Researcher: A tryptophan lies among prolines and other nonpolar side chains on the surface of our target, a ketosteroid isomerase from Anaerolineales, possibly one domain of the full protein. The binder is a helical minibinder of 77 residues.

Target sequence: MSREQIEQTVSDYFAAIRSMDGQAFVAVFAADAVSHDPVGAPPVSGYDDLRKFFKGMESTFSQLIMTETAVYINKNEAAVHWQAEGTGQNGKTTVFSGINLFTCNDEGKISSLRAYWDPRAMLAQLKG

Starting design: SAAERIFELFLDISDRLADGADMASFTSLFFQLAELANGPNAEKAAEELEKFFEENPDEDLTQDKLEKLARIVEKFA

A model of the two together, with the target as the first chain:
Amino acid sequence: MSREQIEQTVSDYFAAIRSMDGQAFVAVFAADAVSHDPVGAPPVSGYDDLRKFFKGMESTFSQLIMTETAVYINKNEAAVHWQAEGTGQNGKTTVFSGINLFTCNDEGKISSLRAYWDPRAMLAQLKG
Amino acid sequence: SAAERIFELFLDISDRLADGADMASFTSLFFQLAELANGPNAEKAAEELEKFFEENPDEDLTQDKLEKLARIVEKFA
């Protein structure tokens, strides 16, 4: 697998979230993918559960602009620092950041995702 | 709407979380409520959650209270 394929998969993941496109979001994952987002939450596995996870994202945010700010790739793995600006359903904004570790399979799909960010800190900003 | 009510209730949960409460439990509840807000039982869930907070005003949410909230949410999954 080429570096360019992994870069495209990472780019597609963040683009799907920026466009709030659940079908595009699920499409970047392998059928056997396991997502820990964030690490410590119950893992999400399978396309139906990934769709449900994305629906939860939609219920929290009317807009979520996630931007990869640094991308480091070795072999089939990417470590990505990102920043997000979210608009909650109440119109308030939250700015937060984190790190995602992606592992891609031979088809260029995400087979493992581990995300490190703090949901409580994110939500505190939406409280006002 | 029921979705807006559930969102505001979850912000209250976040604000009231007791020191020492398990963050995995909190995070699981967050995502369960977010999903439920899009589901057919959002109205009933909001009503039961509002009732929980009427019965538990101004209390820090300890681990056992988070587990009670999780059980309420599971009824509507």

How do they meet?

Modeller: All the structures and outcomes here are computed predictions, not measurements. The binder's second helix reaches that tryptophan, Trp117, while its first helix lies along the target's Leu123, Leu126 and Lys127. The loop between the two helices meets the target's Arg120. Each step is compared with the working design, the best so far.

Researcher: What does Phe31Ile, in the second helix, do?

Modeller: It ranks worse. Phe31 rests against the target's Pro38, Phe53 and Trp117, and with isoleucine the binder has no reliable placement. A shorter, branched side chain probably cannot replace a flat ring among these aromatics. Phe31 stays.

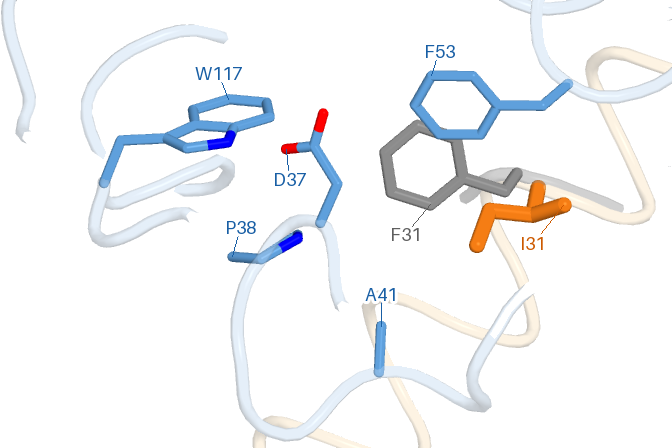
Phe31Ile laid onto the earlier pose near Pro38, Phe53 and Trp117, with the old side chain gray, the new one orange and target residues blue. Throughout, dashed lines are the polar contacts of just the one model drawn; only those that persist from model to model count as bonds in the text.

Researcher: And Phe7Leu, in the first helix?

Modeller: That is predicted to be harmless, though no improvement. Phe7 touches the target's Thr60, Asn90 and Leu126. Leucine keeps Asn90 and trades the others for Gln89, while the binder's Glu8 gains a hydrogen bond to Asn90. These changes may cancel out, and the working design keeps Phe7.

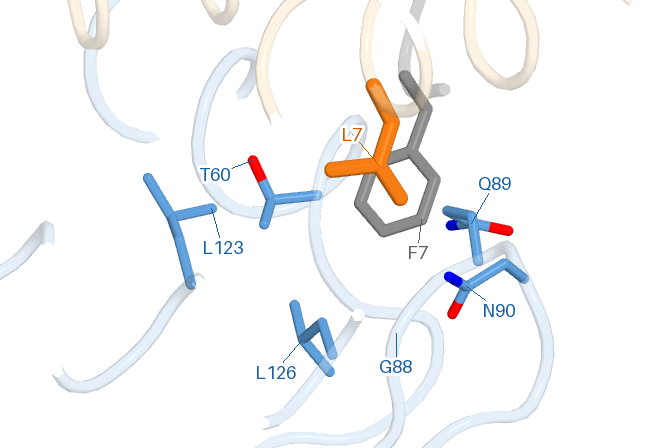
Phe7Leu with the target's Thr60, Gln89, Asn90 and Leu126.

Researcher: What about the same exchange a turn along, Phe10Leu?

Modeller: It ranks better and becomes the working design. Both side chains touch the target's Leu123, so the contacts don't explain the gain.

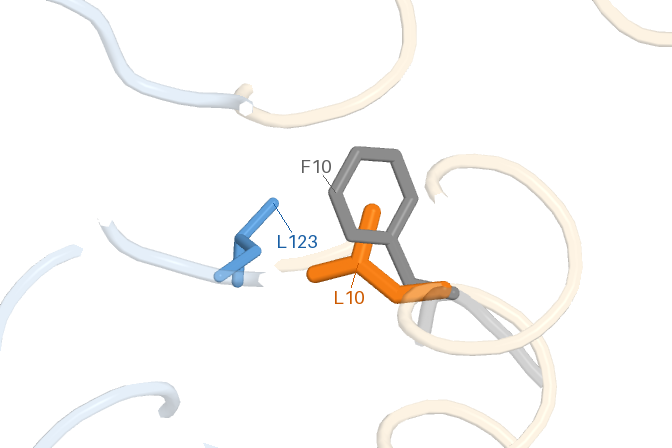
Phe10Leu beside the target's Leu123.

Researcher: How does Phe7Ser fare with Leu17Glu, in the loop?

Modeller: The pair ranks far worse and is dropped. Phe7 now lies against the target's Asn90 and Leu126, while Leu17 touches Arg120 and hydrogen-bonds to it through the backbone. The variant has no dependable pose. Both edits remove nonpolar surface, and either could be responsible.

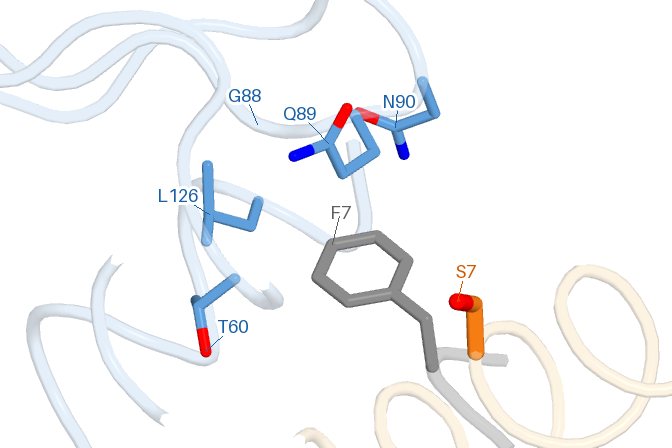
Phe7Ser near the target's Thr60, Asn90 and Leu126.

Researcher: Suppose the only edit is Phe7Tyr?

Modeller: It is predicted to be very harmful, so Phe7 remains. Tyrosine adds just a hydroxyl to the ring beside the target's Asn90 and Leu126, yet the binder's placement becomes uncertain. Since leucine is tolerated, the spot may lack room for the extra length, or a partner for the polar tip.

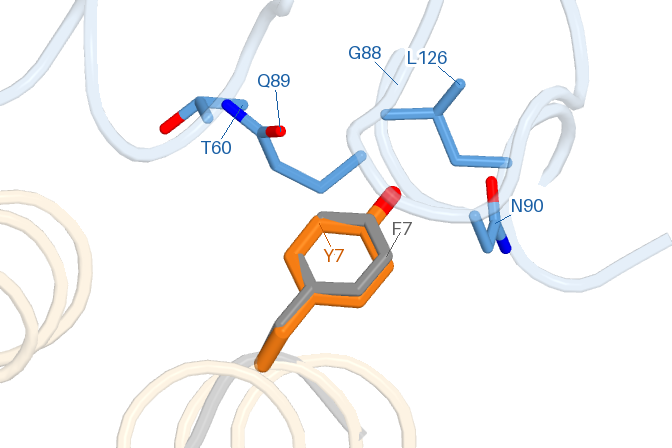
Phe7Tyr with the target's Gly88, Gln89, Asn90 and Leu126.

Researcher: What comes of Leu11Ala, Phe30Asn and Phe31Met together?

Modeller: They rank far worse, and none is kept. Leu11 covers the target's Leu123, Leu126 and Lys127; Phe30 meets Thr60, Pro119, Met122 and Leu123; Phe31 reaches Pro38, Ala41, Phe53 and Trp117. No trustworthy pose remains. Stripping so much hydrophobic contact is the likely cause, though the blame can't be divided.

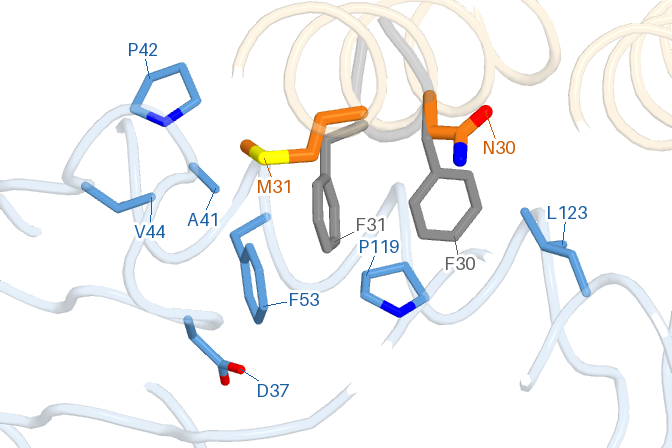
Phe30Asn and Phe31Met laid onto the earlier pose near the target's Phe53, Pro119 and Leu123.

Researcher: And Phe26Leu with Phe30Leu, both in the second helix?

Modeller: This step also ranks far worse and is discarded. Phe26 lies against the target's Arg120 and Leu123, and Phe30 spans from Thr60 to Leu123. With leucines, the model cannot place the binder with any certainty. Being hydrophobic is apparently not enough, and at least one position may need a ring's size or shape.

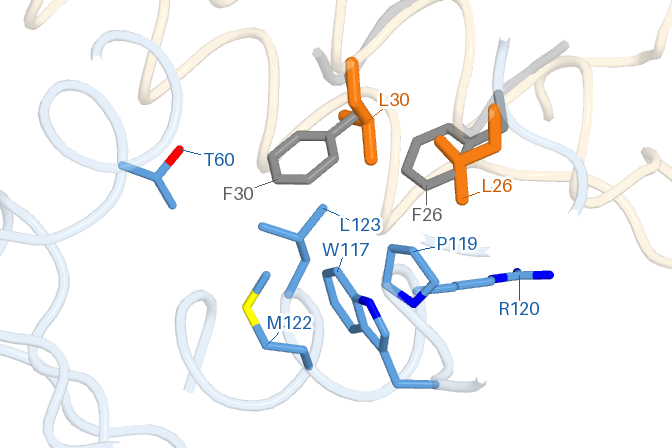
Phe26Leu and Phe30Leu by the target's Thr60, Arg120, Met122 and Leu123.

Researcher: What does Asp15Glu do at the end of the first helix?

Modeller: It ranks about the same and isn't adopted. Aspartate touches the target's Lys127, and the longer glutamate adds a salt bridge to it. Exposed charge pairs compete with water, which may be why this one earns nothing.

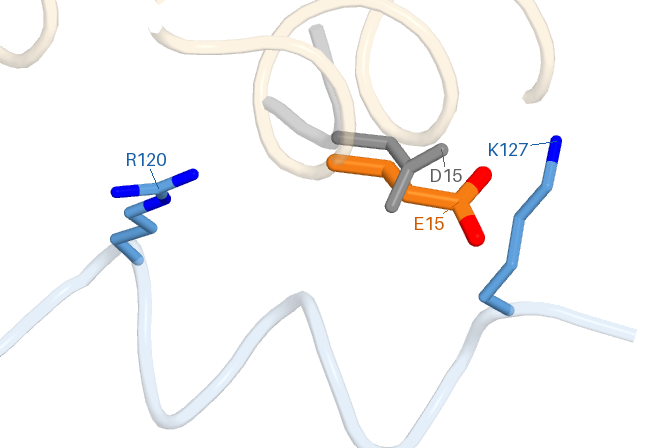
Asp15Glu with the target's Arg120 and Lys127.

Researcher: How about Phe7Lys, Ser14Tyr and Leu17Trp?

Modeller: Together they are predicted to be strongly harmful, so the working design stands. The backbones of Ser14 and Leu17 hydrogen-bond to the target's Arg120, and Ser14 also touches Leu123. The variant has no convincing pose. Large rings could crowd that area, or lysine could be unwelcome where Phe7 meets Leu126.

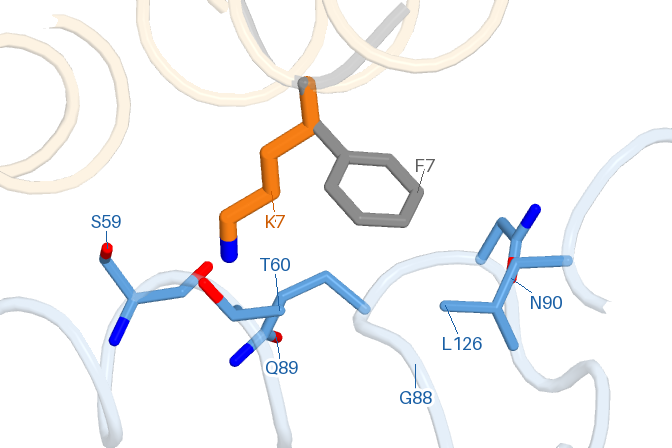
Phe7Lys laid onto the earlier pose near the target's Thr60, Asn90 and Leu126.

Researcher: What happens with Leu11Gln in the first helix and Glu35Phe in the second?

Modeller: They rank far worse and are set aside. Leu11 lies over the target's Leu123, Leu126 and Lys127, and Glu35 touches Lys52; afterwards the pose is unreliable. A polar amide may suit those leucines poorly, but losing the acid beside a lysine could also matter.

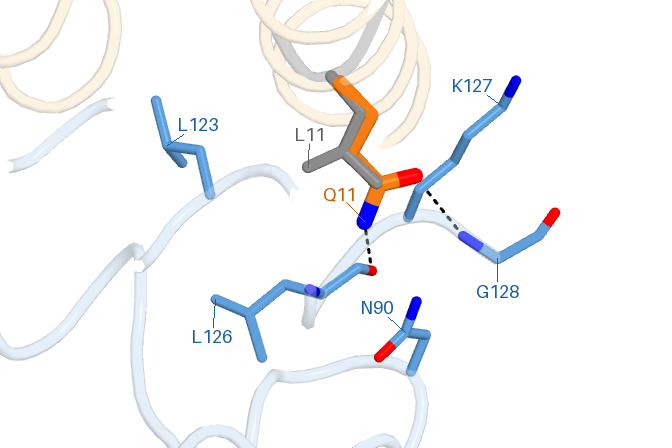
Leu11Gln beside the target's Leu123, Leu126 and Lys127.

Researcher: And Phe7Arg, Asp15Glu and Leu17Val?

Modeller: Far worse is how that combination ranks, and it isn't kept. The earlier contacts with the target's Asn90, Leu126, Lys127 and Arg120 give way to an uncertain placement. Asp15Glu alone is harmless, which points toward the other edits. A charge at position 7 is a plausible cause, but it isn't isolated.

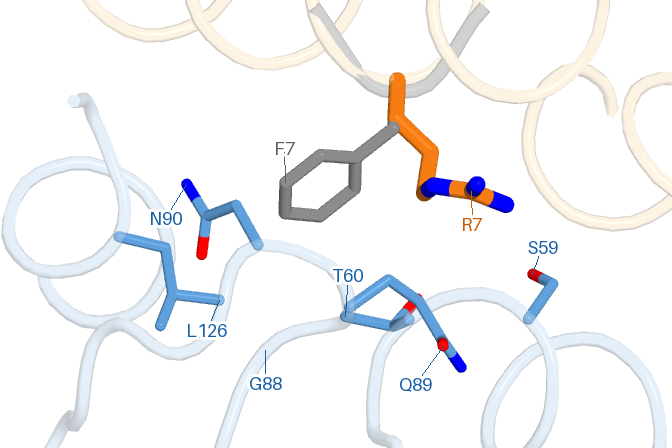
Phe7Arg near the target's Thr60, Asn90 and Leu126.

Researcher: What about Leu17Val and Ala18Glu in the loop, with Glu35Asp?

Modeller: These rank better, and all enter the working design. Val17 keeps the backbone hydrogen bond to the target's Arg120 but gives up leucine's other contact with it. Glu18 grazes that arginine, where alanine had no steady contact. Asp35 leaves the target's Lys52 for Lys55 and hydrogen-bonds to Ser59.

The whole binder also shifts. Its Met23 gains the target's Pro119 and its Ala24 gains Gly40 and Ala41, while its Phe7 loses Leu126, and its Leu10 and Leu11 lose Leu123. No single edit can take the credit, though valine's presence here strengthens the suspicion against Phe7Arg.

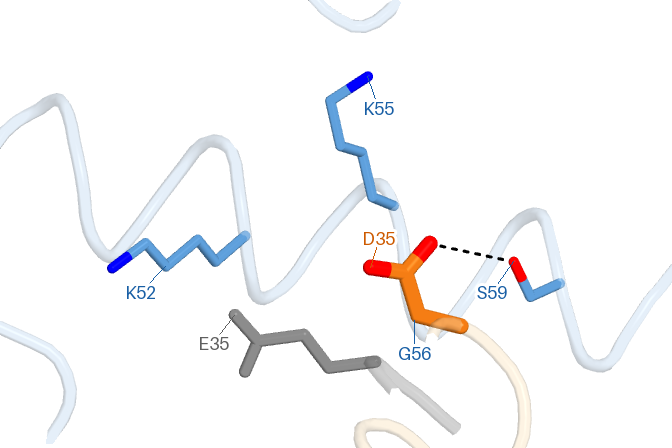
Glu35Asp with the target's Lys52, Lys55 and Ser59.

Researcher: What does Gly20Asp do at the start of the second helix?

Modeller: It is predicted to be helpful and is carried forward. Glycine has no steady target contact, whereas aspartate forms a salt bridge with Arg120. The binder's Ser14 loses its contact with Leu123. The gain probably comes from pairing a charge with an arginine already held by the loop's backbone.

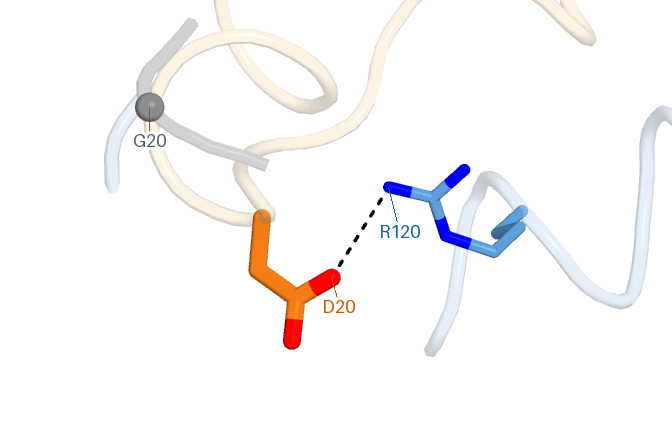
Gly20Asp beside the target's Arg120, with the old binder laid onto the new pose.

Researcher: How do Asp15Glu, Thr27Val and Gln63Pro fare?

Modeller: They rank better and join the working design. Thr27 touches the target's Pro119; valine, with a methyl replacing the hydroxyl, also reaches Pro38 and Trp117, a sensible match for those nonpolar rings. Asp15 by now has a salt bridge to the target's Lys127. Glu15 keeps only a contact, and the binder's Asp12 takes up the bridge. Position 63, in the fourth helix, has no steady target contact either way. Valine is the likeliest contributor, but that is an inference.

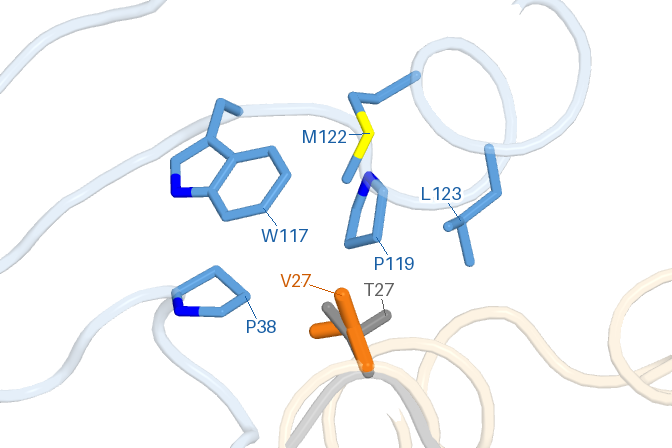
Thr27Val among the target's Pro38, Trp117 and Pro119.

Researcher: And Asp12Ala, Val17Leu and Ala34Leu?

Modeller: That step ranks worse and is not kept. Ala12 loses the salt bridge to the target's Lys127, and Leu17 only brushes Arg120, without valine's backbone hydrogen bond. Leu34 adds the target's Thr60 to alanine's contact with Ser59. The binder's Asp20 also loses its bridge to Arg120, and Asp35 its hydrogen bond to Ser59. The extra bulk seems not to repay those polar losses.

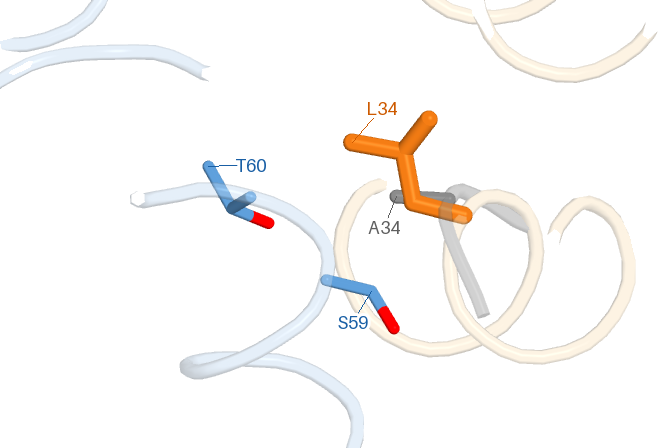
Ala34Leu next to the target's Ser59 and Thr60.

Researcher: What of Ser25Val, in the second helix, with Lys68Glu, in the fourth?

Modeller: The pair is predicted to be helpful and is adopted. Serine and valine alike only skim the target's Gly40, Ala41 and Pro42, and neither residue at position 68 steadily touches the target. The contacts leave this gain unexplained.

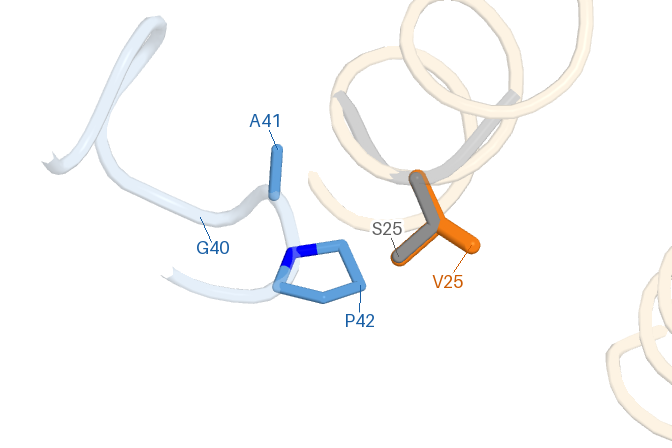
Ser25Val near the target's Gly40, Ala41 and Pro42.

Researcher: And Met23Gly with Ala77Gln, at the binder's C terminus?

Modeller: They rank worse, so both are left out. Met23 rests on the target's Pro119 and Arg120, which glycine hardly reaches, and position 77 makes no steady target contact. The binder's Ala24 gains Ala41, but its Asp20 comes close to the target's like-charged Asp118. Losing methionine's cover, or putting flexible glycine in a helix, probably explains the drop.

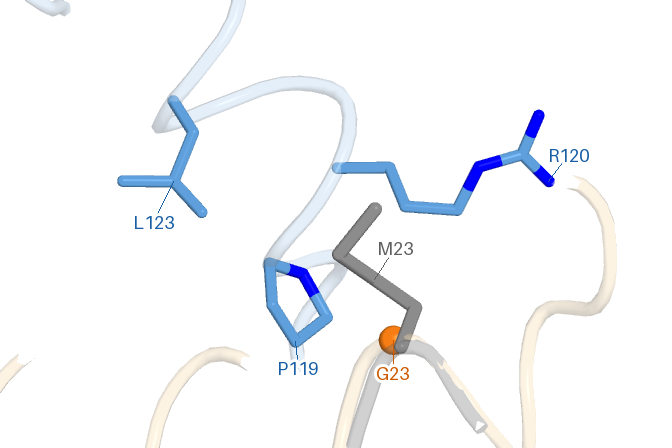
Met23Gly by the target's Pro119, Arg120 and Leu123.

Researcher: Which design is best overall?

Modeller: The one carrying Phe10Leu, Asp15Glu, Leu17Val, Ala18Glu, Gly20Asp, Ser25Val, Thr27Val, Glu35Asp, Gln63Pro and Lys68Glu. It ranks far better than the start, and its interface is predicted with confidence.

Final design: SAAERIFELLLDISERVEDDADMAVFVSLFFQLADLANGPNAEKAAEELEKFFEENPDEDLTPDKLEELARIVEKFA

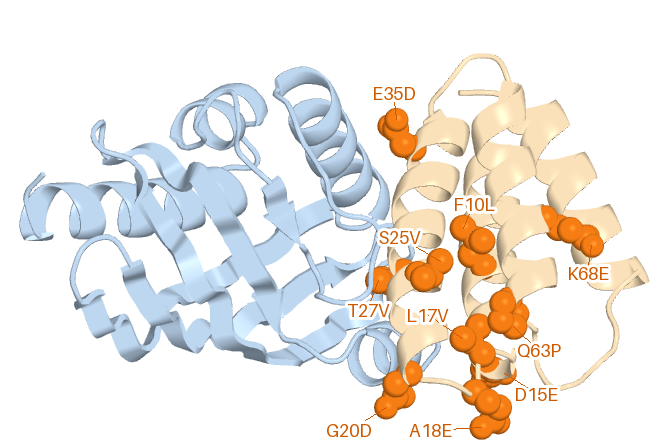
The final complex, with the target pale blue, the binder pale orange and side chains that differ from the start as orange spheres.

Researcher: What does this target want from a binder?

Modeller: The predictions favor a hydrophobic centre with polar partners around it. On the binder, they favor phenylalanine at 31, which ends up against the target's Phe53, Met57, Phe61 and Met122, and keeping Phe26 and Phe30 over Leu123. Position 7, by the target's Thr60 and Asn90, takes phenylalanine or leucine. Leu11 covers the target's Leu126, Met23 its Pro119, and Val27 its Pro38 and Trp117, though these binder positions change only alongside others.

At the rim, the favored design meets the target's Arg120 with Asp20 and the loop's backbone, its Lys127 with Asp12, and its Ser59 with Asp35 and Asn38. The predictions argue against tyrosine at 7 and isoleucine at 31. Less directly, they discourage shrinking the central side chains, making them polar or charged, or adding bulk at the cost of the rim's hydrogen bonds and salt bridges.